The target is a streptococcal protein containing a Rho termination factor N-terminal domain: MKKYIKENQVYTVQEGSELETQLIADGFEELAEDAKSELGKLNVKELTALALSHGLEVPEKAKKPEILKLLESNGVTIDE

The starting binder is an antibody Fv: VH: EVKLEESGGGLVQPGGSMKLSCAASGFTFDLYIMDWVRQSPEKGLEWVAEINIEKLGGAIHYAESVKGRFTVSRDDSKSSVYLQMNSLRAEDTGIYYCSGSSRSYWGQGTLVTVSA VL: QVVLTQSPGIMSASPGEKVTITCSASSSVDEMYWFQQKPGTSPKLWIYSTSNLASGVPARFRGSGSGTSYSLTISRMEAEDAATYYCQQNSDDSVTFGGGTKLEIK

In silico complex, binder last:
């Protein structure tokens, strides 16, 4: 699902749909999706702290994608 | 709504001291690293200090330019972070922001002016 | 400590022009963050993890790069995009910002 905005009107549409194409043609602009983006905003130090605070084991010198996968697979989210 | 509100800024003479406060709400404060970032026309944005969560020992790191003069602390029961600034210099003049969640959220800033 | 050098320091663009702002790191970094700031306001997270747009950021923005060379691109300049843009990195025990790029509308 993607969101599009023009002049305070927001539509949520399926990616690749005819409605998406029509919205783009009518001058709507896509808004960034936020699902995965919430954890991905955190740097490695912050992600490590979050994982450890939830009792998860973080591999030594883990890279950000690895910690993100660990958090996501354990259902950890950040506060909204 | 996440809200960060800095306070305690003002005019201070070189060599003086000042304590900044930041009150946070709208998120689980004790789960996140908090930091201070300052901004001046001469240096732009400059990270100042961070403090890790208490559950992991509350580790603290400082920018080299403030090390030994500034002390960051947190009080999770009040959802607050503090910056004690000592031996202030003219180059410390700027807007001081409290930030969190890897700088996803910023307060409005508080102005510190160090001038004779 | 990693030094970030942004280029250009100031630029102007007409509506509809493509804009590219660069951020060069003194040593390799794993990712880049970008912030937008308008006068009288706090910085806002704009791009994280090199290429991901923060929530609510228009799709005309793009982040890219790796190693020591990163960029923020606007495919078609809009008047509302006039702001100062900062890059920022998180290596080891340090956080550093670029000097900023002031983007003006012609």
């Amino acid at each position: 699902m993607k969101k599009y905005i023009k002049e305070n009107q927001v539509y949520t549409v399926q990616e690749g749909s005819e409605l998406e194409t029509q919205l783009i043609a009518d001058g709507f602009e896509e808004l960034a999706e936020d699902a995965k983006s919430e954890l991905g905003k955190l740097n490695v130090k912050e992600l490590t702290a979050l994982a450890l605070s939830h009792g998860l084991e973080v591999p030594e010198k883990a890279k950000k994608p690895e910690i993100l996968k660990l958090l996501e697979s354990n259902g950890v989210t950040i506060d909204e | 709504e996440v809200k960060l509100e800095e306070s305690g800024g003002g005019l201070v003479q070189p060599g003086g001291s000042m304590k900044l406060s930041c009150a946070a709400s709208g998120f689980t404060f004790d789960l996140y690293i908090m930091d201070w970032v300052r901004q001046s026309p001469e240096k732009g944005l400059e990270w100042v200090a961070e403090i890790n969560i208490e559950k992991l020992g509350g580790a603290i790191h400082y920018a080299e330019s403030v090390k030994g003069r500034f002390t960051v602390s947190r009080d999770d029961s009040k959802s607050s972070v503090y910056l004690q600034m000592n031996s202030l210099r003219a180059e410390d003049t700027g807007i001081y922001y409290c930030s969190g969640s890897s700088r996803s959220y910023w307060g409005q800033g508080t102005l510190v002016t160090v001038s004779a | 400590q990693v030094v970030l050098t942004q280029s250009p320091g100031i630029m102007s663009a007409s509506p509809g022009e493509k804009v590219t702002i660069t951020c060069s790191a003194s040593s390799s970094v794993d990712e880049m963050y970008w912030f937008q700031q308008k006068p009288g306001t706090s910085p806002k997270l704009w791009i994280y993890s090199t290429s991901n747009l923060a929530s609510g950021v228009p799709a005309r923005f793009r982040g890219s790069g790796s190693g020591t060379s990163y960029s923020l691109t606007i495919s078609r300049m809009e008047a509302e995009d006039a702001a100062t843009y900062y890059c920022q990195q998180n290596s080891d025990d340090s956080v550093t910002f670029g000097g900023g790029t002031k983007l003006e509308i012609k």

The site is a largely helical surface rich in lysines. The heavy chain (HC) covers target residues K45 and E46 and reaches S53 and I78, while the light chain (LC) meets K41, K63 and K64. Both chains contact the loop at L42 and N43.

Binder residues always carry HC or LC, and unmarked residues belong to the target. Numbering is sequential along each chain. None of these binders has been made or tested, and all structures and binding effects are predictions.

## LC Y48E

Can you tell me whether binding gets better or worse with LC Y48E? Worse, the prediction says.

This framework tyrosine hydrogen-bonds to S37 and lies against S37, G40 and K41. With glutamate, the complex cannot be modelled reliably. An acid near a lysine sounds attractive, but it probably cannot replace the ring's broad surface. The starting design remains the current lead.

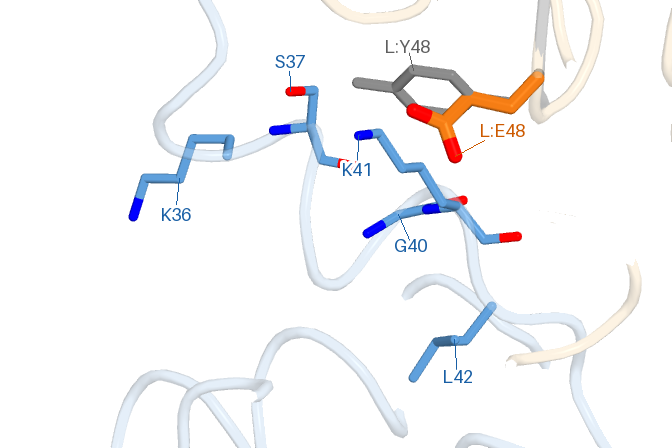
LC Y48E overlaid on the earlier pose, with the old side chain gray, the new one orange and target residues, including S37, G40 and K41, blue. These views use one predicted model apiece and draw its polar contacts as dashes; the discussion ignores those that don't recur across predictions.

## HC F27L with LC N90M

Do HC F27L and LC N90M compromise binding relative to the current lead? Yes, they are predicted to weaken it.

LC N90 touches and hydrogen-bonds to N43, a bond methionine is poorly equipped to make. HC F27 has no lasting target contact. The variant's placement is uncertain, and either change could be responsible.

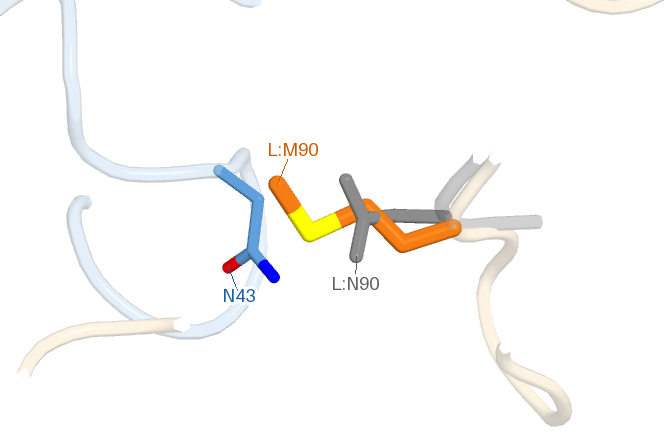
LC N90M beside N43, overlaid on the earlier pose.

## HC F27P

Suppose you are deciding whether to order HC F27P: does it bind better or worse than the current lead? Much worse; predicted binding drops sharply.

Contacts do not explain this, since the phenylalanine makes no stable ones with the target and the variant cannot be placed reliably. Proline may distort the first HC loop by restricting its backbone and removing a supporting ring.

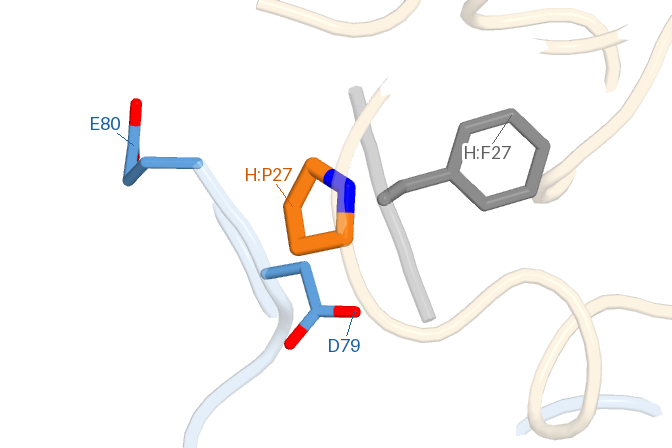
HC F27P overlaid on the earlier pose, with D79 and E80.

## LC L53S with LC D92G

Do LC L53S and LC D92G make the binder stickier? No, it is predicted to be less sticky.

LC L53 only grazes A32, as LC D92 does K45, and the variant has no dependable pose. Such faint contacts explain little, though smaller residues might loosen the loops.

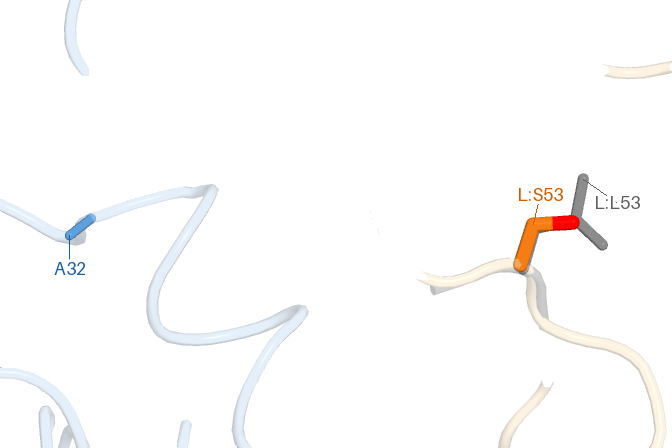
LC L53S with A32.

## HC S101R

Which way does binding move with HC S101R? It gets far better in the prediction, and this variant becomes the current lead.

The serine, in the third HC loop, scarcely reaches L42, E46 and I78. Arginine rests against I78, plausibly because its long chain spans a gap that serine leaves open. Elsewhere, LC S49 gains a hydrogen bond to the G40 backbone, so the benefit may extend across the interface.

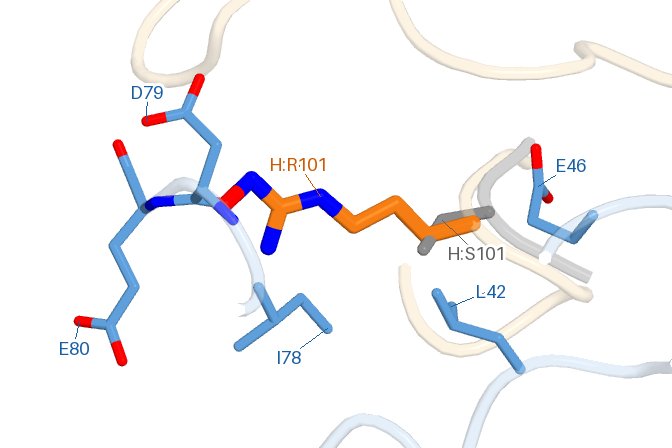
HC S101R with L42, E46, I78 and E80.

## HC L31F with HC Y32W

Does pairing HC L31F with HC Y32W compromise binding? Yes, predicted binding falls far below the current lead's.

HC L31 brushes E46, S53, H54 and D79, whereas phenylalanine brushes only E80. In the current lead, HC Y32 lies against E46 and L50 and hydrogen-bonds to the D79 backbone. Tryptophan trades those contacts for L42 and I78. Two enlarged neighbours may crowd the loop, but we cannot separate their effects here.

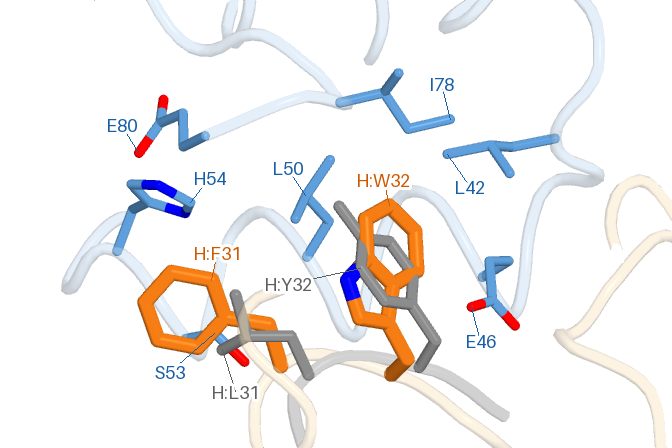
HC L31F and HC Y32W with L42, E46, L50, I78 and E80.

## LC E31Y with LC S91D

If you ordered LC E31Y with LC S91D, would you expect better or worse binding? Far worse is the prediction.

LC E31 forms a salt bridge with K64. Tyrosine still touches that lysine but offers no negative charge. Neither residue at LC position 91 holds a target contact. Nearby, LC Y33 loses its packing against K41 and its bonds to the K41 and L42 backbone, suggesting that the disturbance spreads.

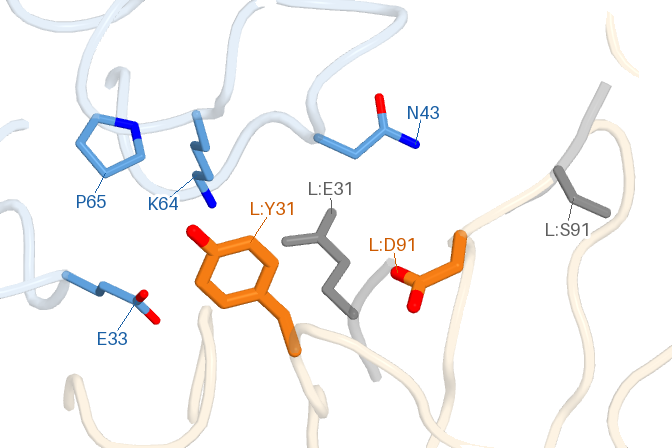
LC E31Y and LC S91D with N43, K64 and P65.

## HC I33V

Does HC I33V make the binder stickier? No, it is computed to be far less sticky.

HC I33 nestles against K45 and E46, and its backbone hydrogen-bonds to E46. Valine is only one carbon smaller, yet no trustworthy pose emerges. That carbon may be needed to meet the nonpolar stems of these charged side chains.

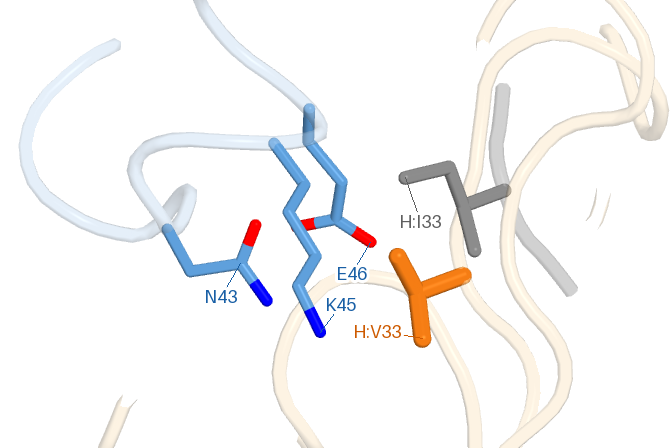
HC I33V with N43, K45 and E46.

## LC E31V

Can you tell me whether LC E31V helps or hurts binding? It hurts greatly, according to the prediction.

Glutamate both lies against K64 and pairs with its charge. Valine is short and neutral, and the variant's pose is unresolved. Together with the earlier tyrosine variant, this suggests that the salt bridge matters.

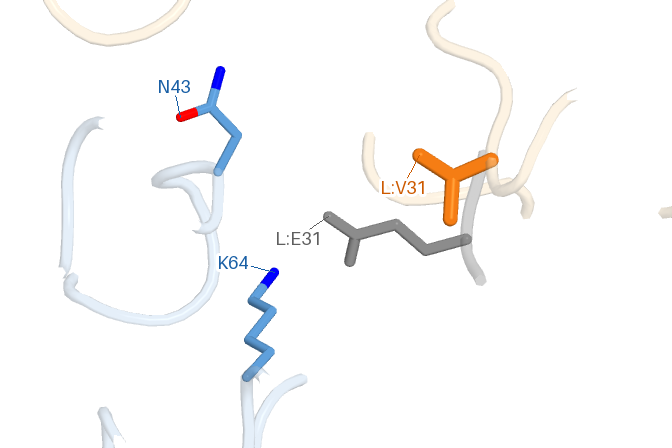
LC E31V with N43 and K64.

## HC K55Y with LC S55F

Do HC K55Y and LC S55F compromise binding relative to the current lead? Yes, modelled binding weakens.

HC K55 touches S53 and hydrogen-bonds to its backbone; tyrosine touches L52 and S53 without that bond. LC S55 contacts and hydrogen-bonds to D34, while phenylalanine finds no steady partner. LC S49 also loses its bonds to G40 and K64. The added rings apparently fail to repay the lost polar contacts.

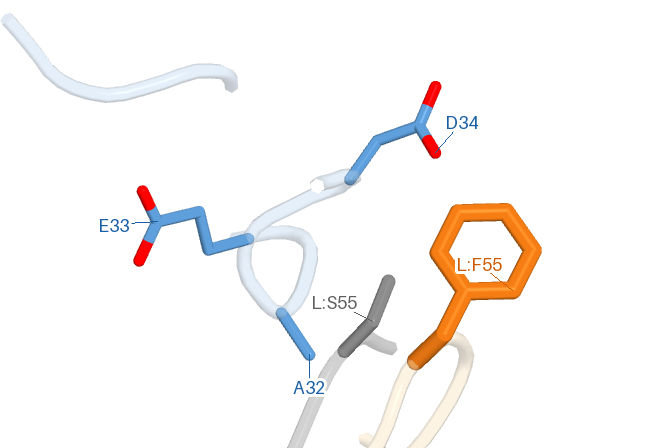
LC S55F with A32, E33 and D34.

## HC S102N

Would ordering HC S102N get you a better or a worse binder? A much worse one, by prediction.

HC S102 fits against L42 and N43, hydrogen-bonding to the N43 backbone and to E46. Asparagine bonds to the K41 backbone and the N43 side chain instead, and retains only its own backbone's bond to E46. LC Y33 exchanges its bonds to the L42 and N43 backbone for one to G40, and HC Y32 leaves E46. Despite the new contacts, the larger residue seems to displace its neighbours.

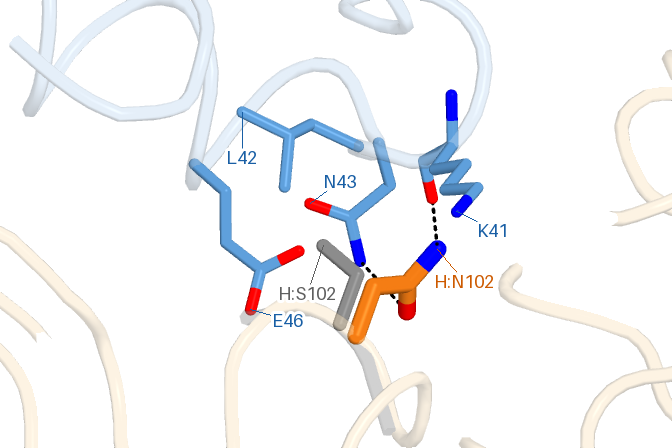
HC S102N with K41, L42, N43 and E46.

## LC Y48R

Is the binder stickier with LC Y48R? No, it is expected to be much less sticky.

In the current lead, the tyrosine covers G40 and K41. With arginine, no convincing complex emerges. Repulsion from K41 may contribute, but glutamate also fares poorly here, so the missing ring is the likelier common cause.

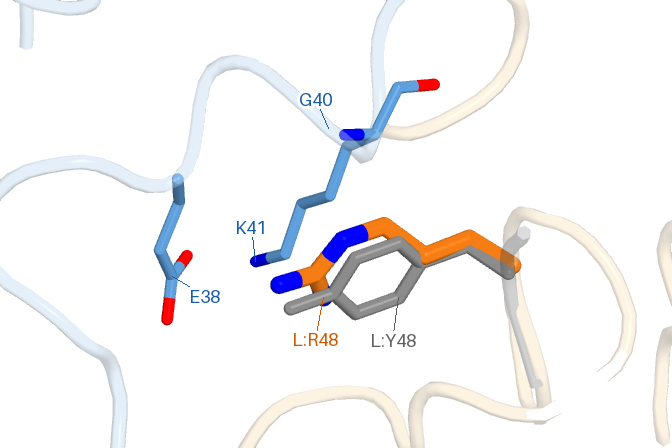
LC Y48R overlaid on the earlier pose, with E38, G40 and K41.

## HC I33F with LC Y48M

Does binding get better or worse with HC I33F and LC Y48M together? Far worse, the prediction says.

These changes alter the packing against K45 and E46 and against G40 and K41, respectively, and the resulting pose is uncertain. Phenylalanine may be too bulky and methionine a poor substitute for a flat ring, but neither is tried alone.

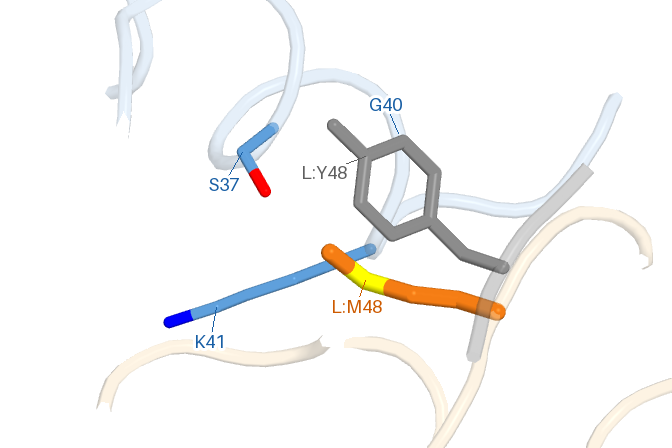
LC Y48M with S37, G40 and K41.

## HC Y32W with HC E50D

Do HC Y32W and HC E50D compromise binding? No, they bring a predicted improvement, and both join HC S101R in the current lead.

Tryptophan gives up the tyrosine's bond to D79, but this time it keeps E46 and L50 while adding L42 and I78. Its broad ring suits this mostly hydrophobic patch. The shorter aspartate loses packing against K45 but preserves the salt bridge, and HC H61 gains a hydrogen bond to the same lysine.

Neither change can claim the gain alone. Notice, though, how differently the same tryptophan fares with a different companion.

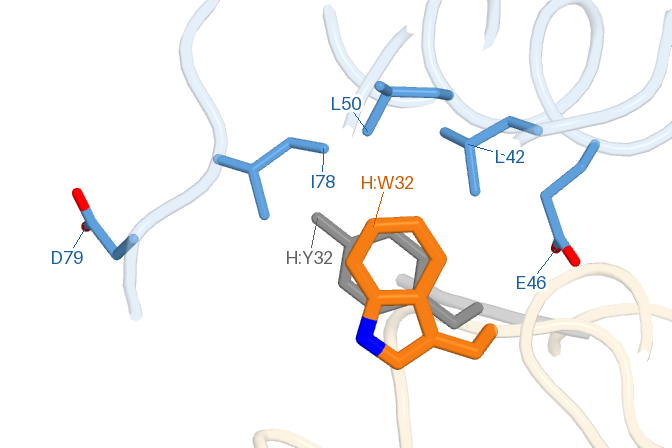
HC Y32W with L42, E46, L50, I78 and D79.

## LC N90D

Suppose you are considering an order for LC N90D: does it bind better or worse? Neither; predicted binding is about the same, and the current lead keeps its asparagine.

Both residues touch and hydrogen-bond to N43. They are similar in shape and both accept hydrogen bonds, which seems to matter more here than charge.

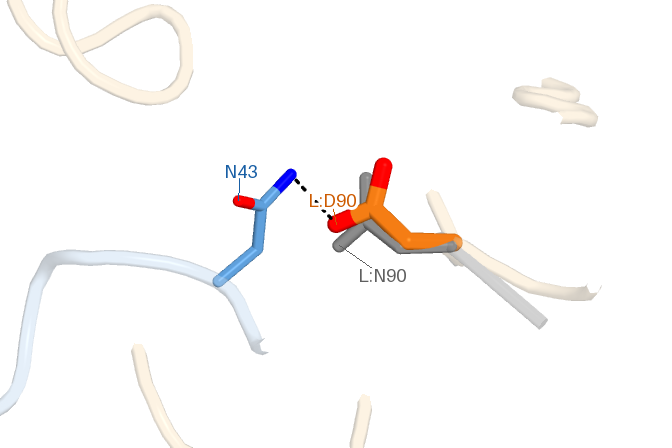
LC N90D beside N43, with the old binder overlaid on the new pose.

## HC S104V

Does HC S104V make the binder stickier? Yes, it is predicted to be stickier, and the change enters the current lead.

Serine has no persistent target contact, whereas valine presses against K41, which LC Y33, LC L45 and LC Y48 also touch. Lysine has a long hydrocarbon stem beneath its charge, and valine probably helps to enclose it.

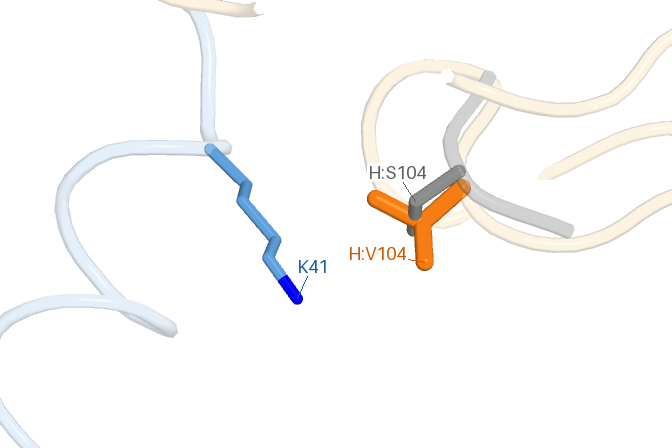
HC S104V with K41.

## HC L31F with LC E31Y

Can you tell me how binding changes with HC L31F and LC E31Y? It is predicted to get far worse.

HC L31 now only skims E46, while LC E31 still holds its salt bridge to K64. The variant cannot be positioned with confidence. Losing that bridge would fit the other replacements of LC E31, although HC L31F also appears in an earlier weakened variant and may share the blame.

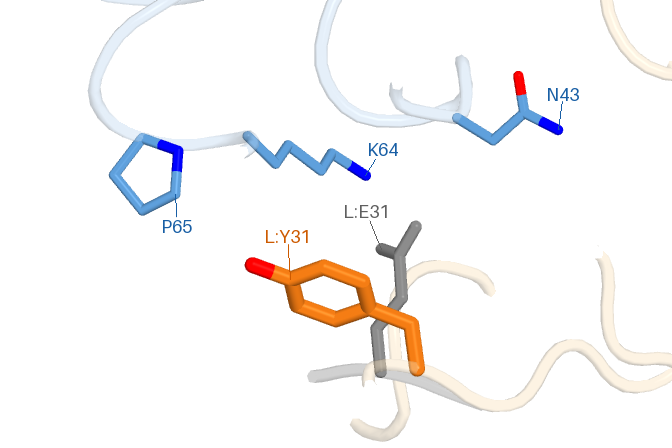
LC E31Y with N43, K64 and P65.

## What the target asks of a binder

The best design carries HC Y32W, HC E50D, HC S101R and HC S104V: VH: EVKLEESGGGLVQPGGSMKLSCAASGFTFDLWIMDWVRQSPEKGLEWVADINIEKLGGAIHYAESVKGRFTVSRDDSKSSVYLQMNSLRAEDTGIYYCSGRSRVYWGQGTLVTVSA VL: QVVLTQSPGIMSASPGEKVTITCSASSSVDEMYWFQQKPGTSPKLWIYSTSNLASGVPARFRGSGSGTSYSLTISRMEAEDAATYYCQQNSDDSVTFGGGTKLEIK

It is predicted to bind far better than the starting design, and its interface is modelled with confidence.

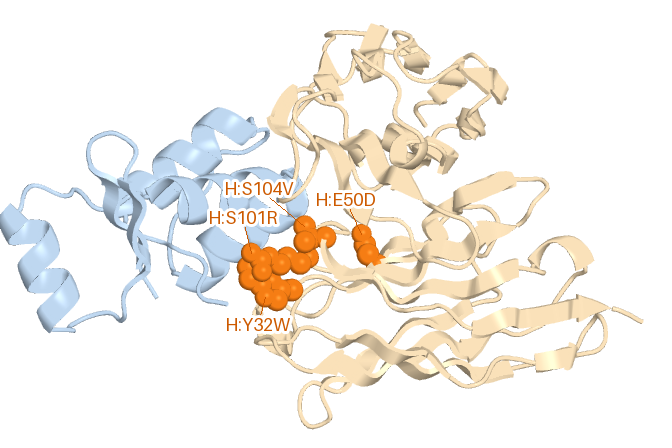
The whole final complex, with the target pale blue, the binder pale orange and the changed side chains as orange spheres.

The predictions favor long or broad side chains over L42 and I78. HC W32 covers both, along with E46 and L50. In the final complex, HC R101 also lies on both and forms salt bridges with E38 and E80.

They favor two ways of meeting the target's lysines. Acids at HC D50, LC D30 and LC E31 pair with K45, K63 and K64, respectively. Around K41, the preferred partners are aromatic or aliphatic: LC Y33, LC L45, LC Y48 and HC V104.

Near the central loop, they favor a close fit and hydrogen bonds. That means isoleucine at HC position 33, a small serine at HC position 102, asparagine or aspartate at LC position 90, and LC Y33 bonded to the target's backbone.

They argue against removing the acid of LC E31 or the ring of LC Y48, trimming HC I33, enlarging HC S102, or replacing HC F27 with proline. Added bulk appears to help where it reaches more target surface while leaving the central hydrogen bonds and salt bridges in place.